# Side-chain substitutions in a minibinder for a bacterial YdhG-like protein

The target was a bacterial YdhG-like domain-containing protein.

Target sequence: MASDFDQAFAQLKNVFARRLGHLAVSEDTPSIYSVSCRTPSPFPQHKGHAMWFGSVKKGKAYVSFHLMPLYMNPPLMSAVPPGLKKRMQGKTCFNFKTAPEPELLEQLGQLVEAAKKDWTLKKFL

Starting minibinder: GLMAFLNASKSGREMGQVVTYLLAKGRTRDALEEARNFAKEVIIDSEEMAAAAERALKYVERLLQ

In silico complex, binder last:
């Protein structure tokens, strides 16, 4: 039987995996699913590495869903629905102990699509 | 230090992109909060890296007081 963390990880991974478009999978293990841009970051402090877009990570207490564009885009942050906002830690991380309700998965999908549009406009993606 | 800890793994390097972006924008508290969250939750497969994570966490928590 899959654990609650394994179930949450799989469902959250699919939020990114079904919506890759121009994003590349940069890590895909049983505990980390990470996606990035295909081109180097335009920010000098990133030292020419591909810019991280988001990930799903199994941690000690939570499975976390990360979306880097939230740090850079106040309107996107303001659009986070209340149910997801209650699960936020910091400004990019949504924490889950169990498989998310379908409504939360749909809302995360909508945030991912909005984030992809934002980064396409900014020429990051 | 903190950046050496973050650069020690692929996952840490991803969080390093967030931390360095936020620091470059003068958003130091936001950067420290993200580093703290990562250090608390990262799964580490060596005693050396576990000790480094604990040191990083203590450092960040002191700065956030």
């Amino acid at each position: 039987m899959a654990s609650d963390f394994d179930q949450a990880f799989a469902q959250l991974k699919n939020v990114f995996a079904r919506r890759l478009g121009h994003l590349a999978v940069s890590e895909d293990t049983p505990s980390i699913y990470s996606v990035s841009c295909r081109t180097p970051s335009p920010f000098p402090q990133h030292k020419g590495h591909a810019m991280w877009f988001g990930s799903v990570k199994k941690g000690k207490a939570y499975v976390s869903f990360h979306l880097m564009p939230l740090y850079m885009n106040p309107p996107l942050m303001s659009a986070v629905p209340p149910g997801l906002k209650k699960r936020m830690q910091g400004k990019t991380c949504f924490n889950f102990k169990t498989a998310p309700e379908p409504e939360l998965l749909e809302q995360l999908g909508q945030l991912v699509e909005a984030a992809k549009k934002d980064w396409t406009l900014k020429k990051f993606l | 230090g903190l950046m050496a800890f973050l650069n020690a793994s692929k996952s840490g390097r991803e969080m390093g992109q967030v931390v360095t972006y936020l620091l470059a924008k003068g958003r130091t508290r936001d950067a420290l909060e993200e580093a703290r969250n990562f250090a608390k939750e990262v799964i580490i497969d060596s005693e050396e890296m576990a000790a480094a994570a604990e040191r990083a966490l203590k450092y960040v928590e002191r700065l956030l007081q």

All structures and binding effects here were predicted from computer models, and none was measured.

## Round 1

Once p.Glu14Gln and p.Leu22Tyr were in the sequence, predicted affinity was lower, and the starting binder remained the working design. In its second helix, Glu14 had formed a salt bridge with target Lys57, and Leu22 had packed against target Tyr71. Neutral glutamine cannot form that bridge, a possible cost, but the variant could not be placed reliably.

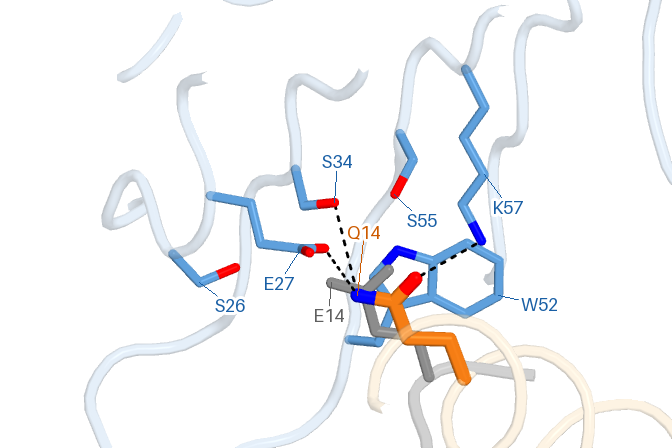
Binder p.Glu14Gln near target Glu27, Ser34, Trp52 and Lys57, with the old side chain gray, the new one orange and target residues blue. Each close-up shows one of several predicted models, with close polar atoms joined by dashes; the text follows the consensus of the predictions, so the two can differ.

## Round 2

The p.Arg27Trp, p.Asp30Gly mutant was expected to bind far less avidly than the working design and was dropped. The binder's loop residue Arg27 had hydrogen-bonded to the backbone of target Tyr71, while Asp30, in the third helix, grazed target Lys91. No dependable pose emerged. Tryptophan may have lacked arginine's flexible reach, or glycine may have loosened the helix.

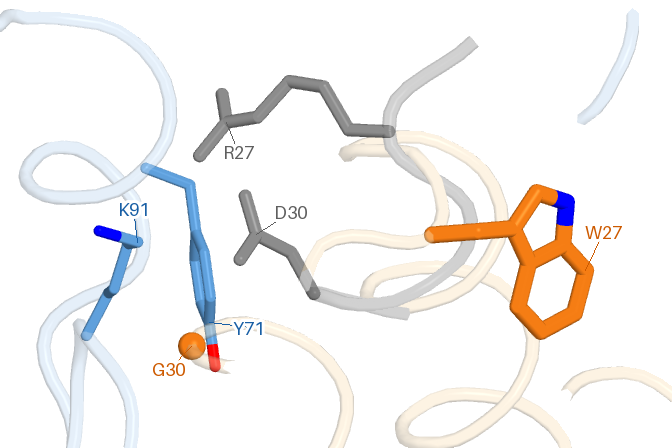
Binder p.Arg27Trp and p.Asp30Gly, overlaid on the earlier pose, near target Tyr71 and Lys91.

## Round 3

The modelled interface after p.Ser11Arg and p.Val18Leu was plausibly far more stable, and this variant became the working design. In the binder's second helix, Ser11 had hydrogen-bonded to target Lys57. Arg11 instead reached target Ser55 with a hydrogen bond and lay against Lys57, despite their like charges. Binder Leu18 kept valine's packing on target Met68 and Tyr71 but exchanged Trp52 for Thr92.

Target Lys57 also changed partners, forming salt bridges with binder Glu41 and Asp45 in place of Glu14, which no longer sat near the like charge of target Glu27. Better charge pairing and fuller hydrophobic packing may both have helped, though neither substitution could be credited alone.

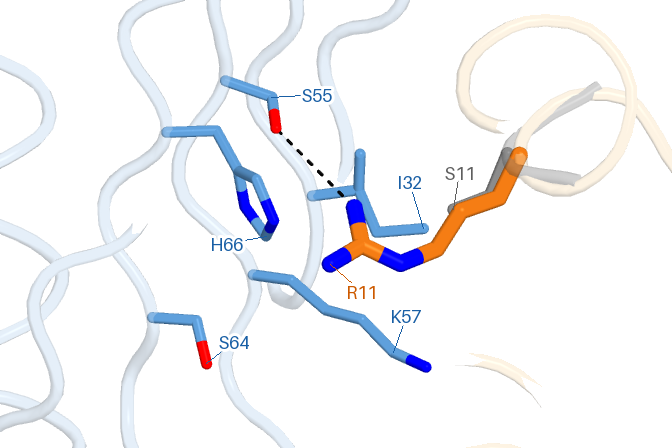
Binder p.Ser11Arg near target Ser55 and Lys57.

## Round 4

With p.Arg11Glu and p.Arg27Lys in place, computed affinity fell sharply, and both were discarded. Binder Glu11 gained a salt bridge with target Lys57 but lost the hydrogen bond to target Ser55, while binder Glu41 and Asp45 lost their own bridges to that lysine. The new charge pair thus appeared to displace existing ones. Binder Lys27 kept arginine's charge but had no lasting contact, giving up the bond to the target's Tyr71 backbone.

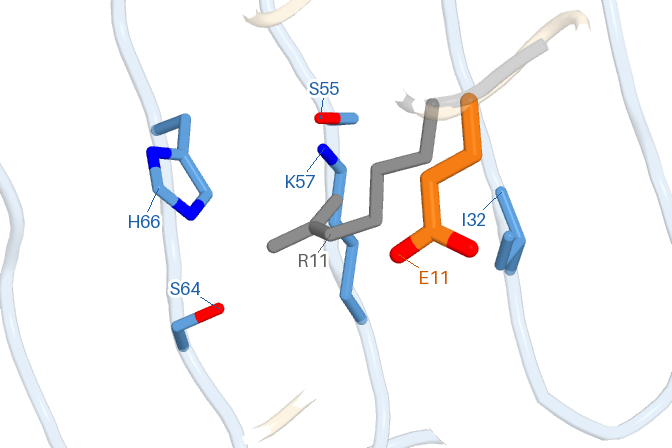
Binder p.Arg11Glu near target Ile32, Ser55 and Lys57.

## Round 5

The p.Arg11Leu, p.Arg27Ile mutant was predicted to bind much less avidly, so the working design stood. Neither hydrophobic side chain could donate the hydrogen bonds that the binder's arginines had made to target Ser55 and Tyr71. That was a possible cause, although the model settled on no reliable arrangement.

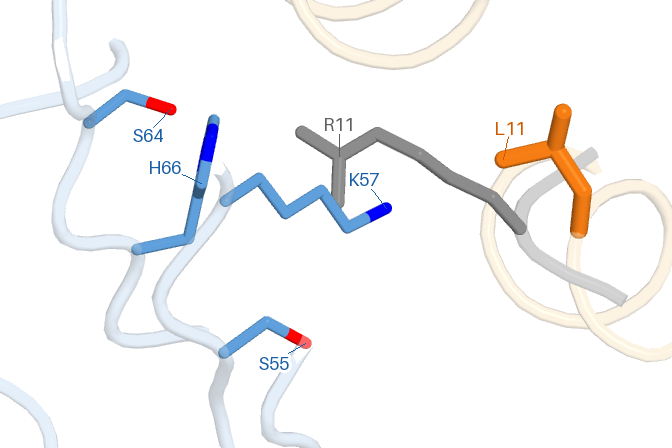
Binder p.Arg11Leu near target Ser55 and Lys57.

## Round 6

After p.Arg11Ala and p.Met15Tyr, the predicted interface was plausibly less stable, and neither was kept. Binder Ala11 made no persistent contact where arginine had engaged target Ser55 and Lys57. One helical turn along, Tyr15 preserved methionine's packing on target Trp52 and added packing and a hydrogen bond with target His66. These additions may have offset part of the loss, but tyrosine was not tested alone.

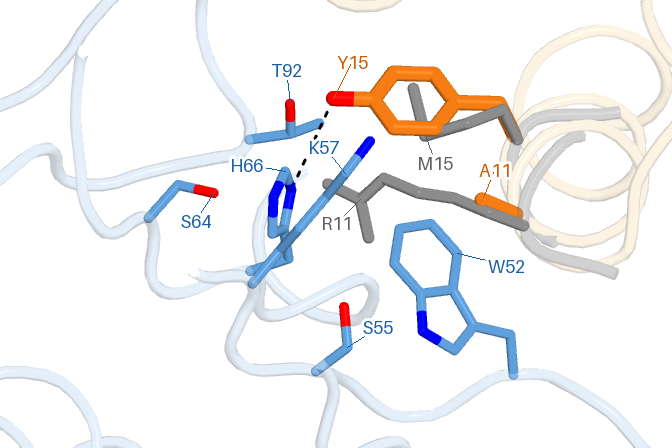
Binder p.Met15Tyr and p.Arg11Ala near target Trp52, Ser55, Lys57 and His66.

## Round 7

Once p.Glu14Gln and p.Leu22Tyr were introduced into the current working design, predicted affinity was about the same, and they were not adopted. Binder Gln14, like glutamate, hydrogen-bonded to target Ser34 and packed on target Trp52. Binder Tyr22 rested on target Tyr71 as leucine had. The same pair had been unfavorable in round 1, perhaps because Glu14 then had a salt bridge with target Lys57 to lose.

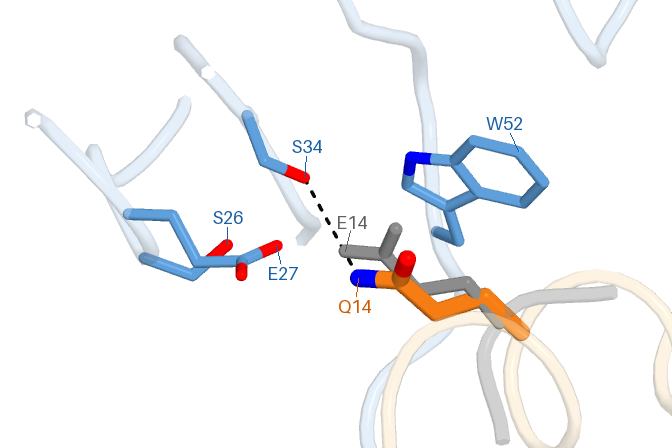
Binder p.Glu14Gln near target Ser34 and Trp52.

## Round 8

The p.Tyr21Ile, p.Ile44Tyr mutant was expected to bind far less avidly and was set aside. Binder Tyr21, in the second helix, had packed on target Phe43 and Met72. Ile21 kept Phe43 but exchanged Met72 for His46, suggesting that a branched side chain fitted differently from a flat ring. In the third helix, binder Tyr44 gained packing and a backbone hydrogen bond with target Lys60, yet both binder arginines, 11 and 27, lost their hydrogen bonds to the target.

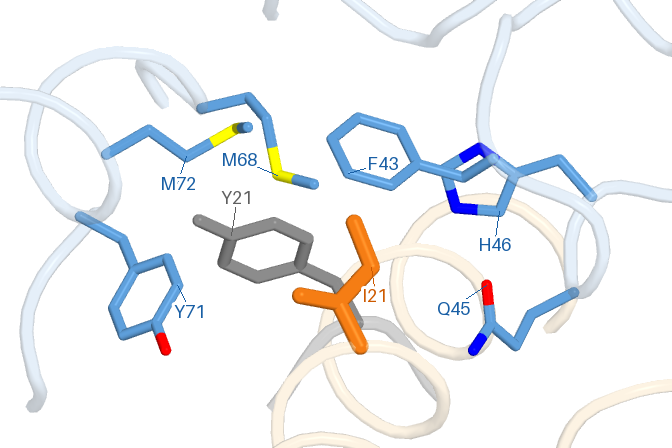
Binder p.Tyr21Ile near target Phe43, His46 and Met72.

## Round 9

The computed interface after p.Lys10Asn and p.Tyr21His was plausibly more stable, and both entered the working design. Binder Lys10 had packed on target Glu27, which Asn10 only brushed. Binder His21 retained target Phe43 and Met72 and added packing and a hydrogen bond with target Tyr71. Elsewhere, binder Asp30 settled against target Lys91, and binder Asn37 regained a hydrogen bond to target Gln89 lost in round 3. A compact, polar ring seemed to suit position 21, though its effect was not isolated.

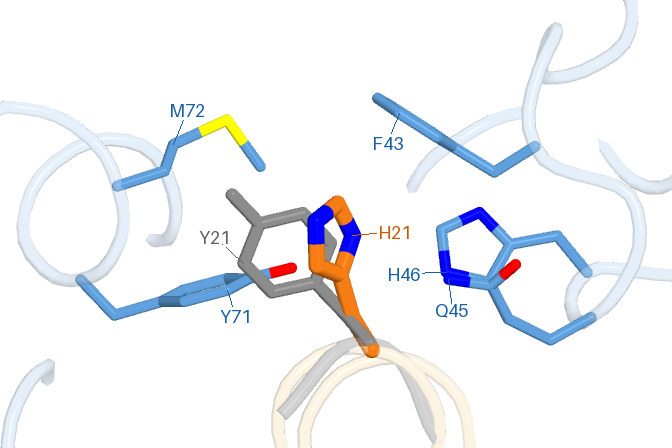
Binder p.Tyr21His near target Phe43, Tyr71 and Met72.

## Round 10

With p.Glu14Arg and p.Asp30Phe in the sequence, predicted affinity was much lower, and the working design was retained. Binder Arg14 kept target Ser34 and Trp52 and added a salt bridge with target Glu27. Binder Phe30 still packed on target Lys91 but could not keep aspartate's salt bridge to it. The hydrogen bonds from binder Arg11 and His21 also disappeared, so the new charge pair may have come at the expense of the wider fit.

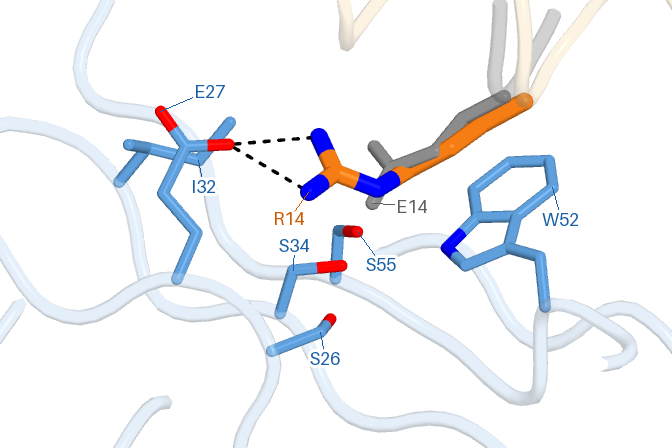
Binder p.Glu14Arg near target Glu27, Ser34 and Trp52.

## Round 11

The p.Glu14Tyr, p.Asp45Glu mutant was modelled as binding far less avidly and was not carried forward. Binder Tyr14 hydrogen-bonded to target Ser26 instead of Ser34. In a binder loop, Glu45 kept the salt bridge with target Lys57 but lost aspartate's packing on target Gly59 and its bond to the Lys60 backbone. The binder shifted, and its Arg11 released target Ser55. Either larger side chain might have forced the move.

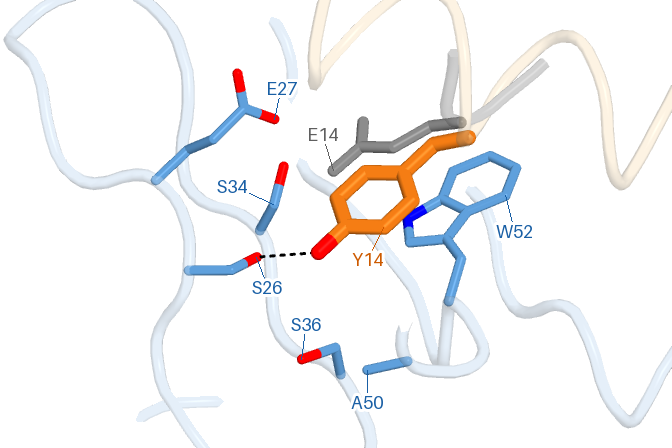
Binder p.Glu14Tyr near target Ser26, Ser34 and Trp52.

## Round 12

After p.Arg11Tyr and p.Gln17Glu, the interface was predicted to be far less stable, and both were rejected. Binder Gln17, in the second helix, had packed on target His46 and Met51 and hydrogen-bonded to the backbone of target Ala50 and Trp52. Glutamate has a similar shape but no side-chain donor for a backbone carbonyl. Losing that donor or binder Arg11 could have mattered, but the pose was too uncertain to tell.

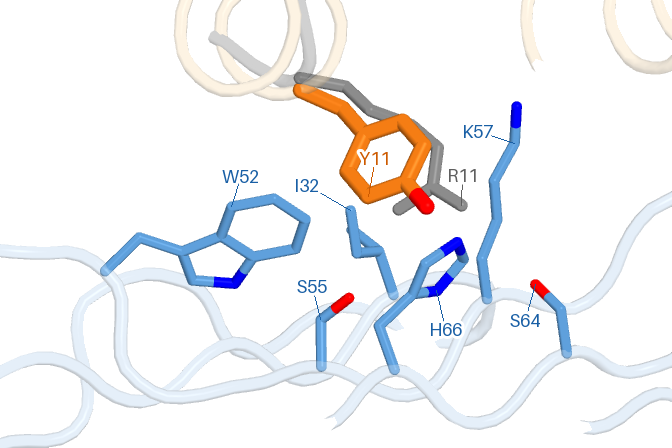
Binder p.Arg11Tyr near target Trp52, Ser55 and Lys57.

## Round 13

Once p.Glu14Phe and p.Arg27Val were present, computed affinity dropped steeply, leaving the working design unchanged. No trustworthy complex was obtained. Neither new binder side chain could hydrogen-bond, so the loss of links to target Ser34 and the Tyr71 backbone was a plausible explanation.

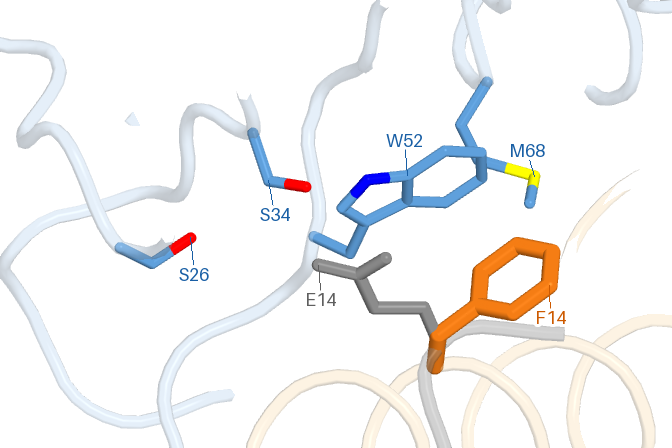
Binder p.Glu14Phe near target Ser34 and Trp52.

## Round 14

The p.Ala24Leu, p.Asp45Tyr mutant was expected to bind much less avidly and was dropped. Binder Leu24, like alanine, only skimmed target Gln45. Binder Tyr45 made a glancing contact with target Lys60, giving up aspartate's salt bridge with target Lys57 and its hold on the Gly59–Lys60 loop. Together with round 11, this suggested that position 45 needed shortness as well as negative charge.

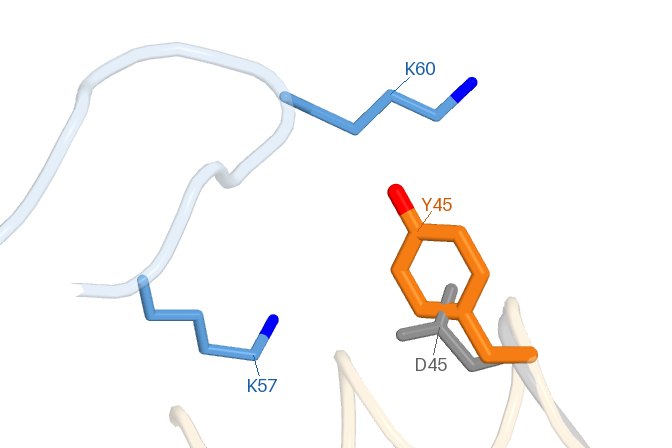
Binder p.Asp45Tyr near target Lys57 and Lys60, with the old binder overlaid on the new pose.

## Round 15

The modelled interface after p.Leu18Phe and p.Ile44Met was plausibly far less stable, and neither was kept. Binder Phe18 packed on target Met68, Tyr71 and Thr92 just as leucine had, and binder position 44 stayed peripheral, so these contacts did not explain the decline. However, binder His21, Arg27 and Asn37 lost their hydrogen bonds to the target, perhaps because the bulkier ring disturbed the fit around target Tyr71.

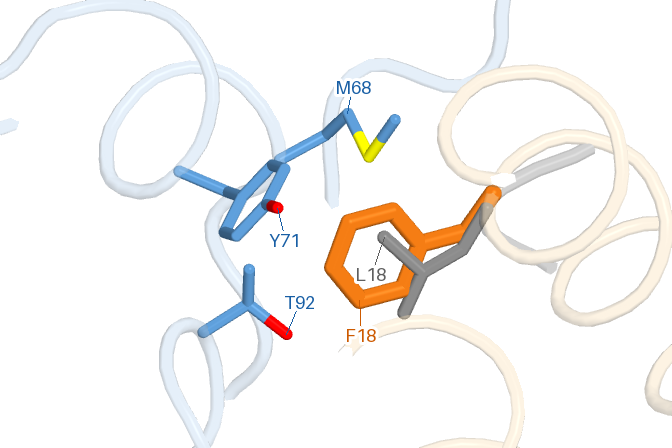
Binder p.Leu18Phe near target Met68, Tyr71 and Thr92.

## Round 16

With p.Thr20Asn and p.Glu41Tyr in the sequence, predicted affinity was far lower, and both were discarded. Binder Thr20 had packed on target Gln45, and Glu41, in the third helix, had formed a salt bridge with target Lys57. Tyrosine removed that charge and asparagine removed threonine's methyl group, but without a credible pose the cause remained open.

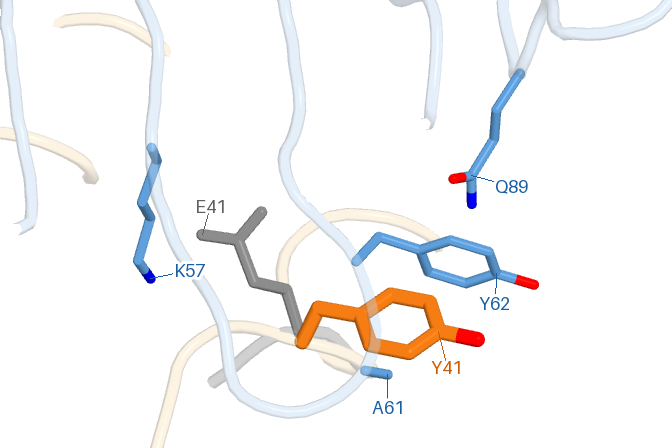
Binder p.Glu41Tyr, overlaid on the earlier pose, near target Lys57 and Ala61.

## What the predictions favored

The best design came from round 9 and carried p.Lys10Asn, p.Ser11Arg, p.Val18Leu and p.Tyr21His. It was predicted to bind far better than the starting binder, with a confidently modelled interface.

Final minibinder: GLMAFLNASNRGREMGQLVTHLLAKGRTRDALEEARNFAKEVIIDSEEMAAAAERALKYVERLLQ

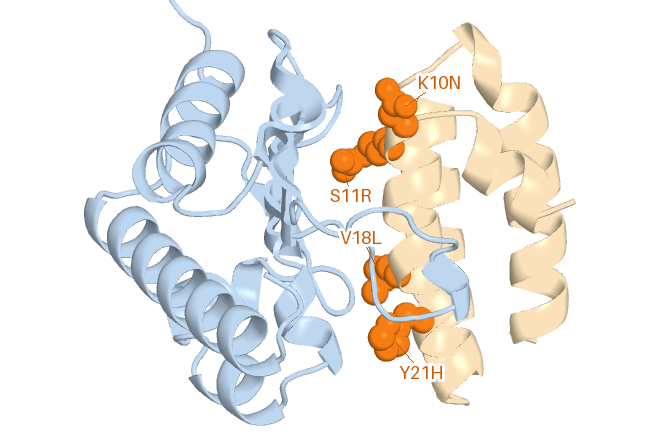
The final complex, with the target pale blue, the binder pale orange and side chains that differ from the start as orange spheres.

Because substitutions came in pairs, preferences at single positions remained inferences. Along the binder's second helix, the predictions favored a long hydrogen-bond donor, Arg11, toward target Ser55, and glutamate or glutamine at 14 toward target Ser34. Binder Met15 packed on target Trp52, while Gln17 supplied an amide for the nearby target backbone. The target surface around Met68 and Tyr71 suited a medium aliphatic side chain, binder Leu18, beside the small polar ring of His21.

Beyond that helix, the models favored binder Arg27 for the target's Tyr71 backbone, Asn37 for target Gln89, and acids facing the target's lysines: Asp30 at Lys91, and Glu41 and the short Asp45 at Lys57.

The changes to avoid, by these predictions, were replacing binder Arg11 or Arg27, removing those acids, lengthening Asp45, and putting arginine or an aromatic ring at 14, phenylalanine at 18 or isoleucine at 21. New salt bridges or hydrogen bonds did not improve predicted binding in variants that gave up several established ones.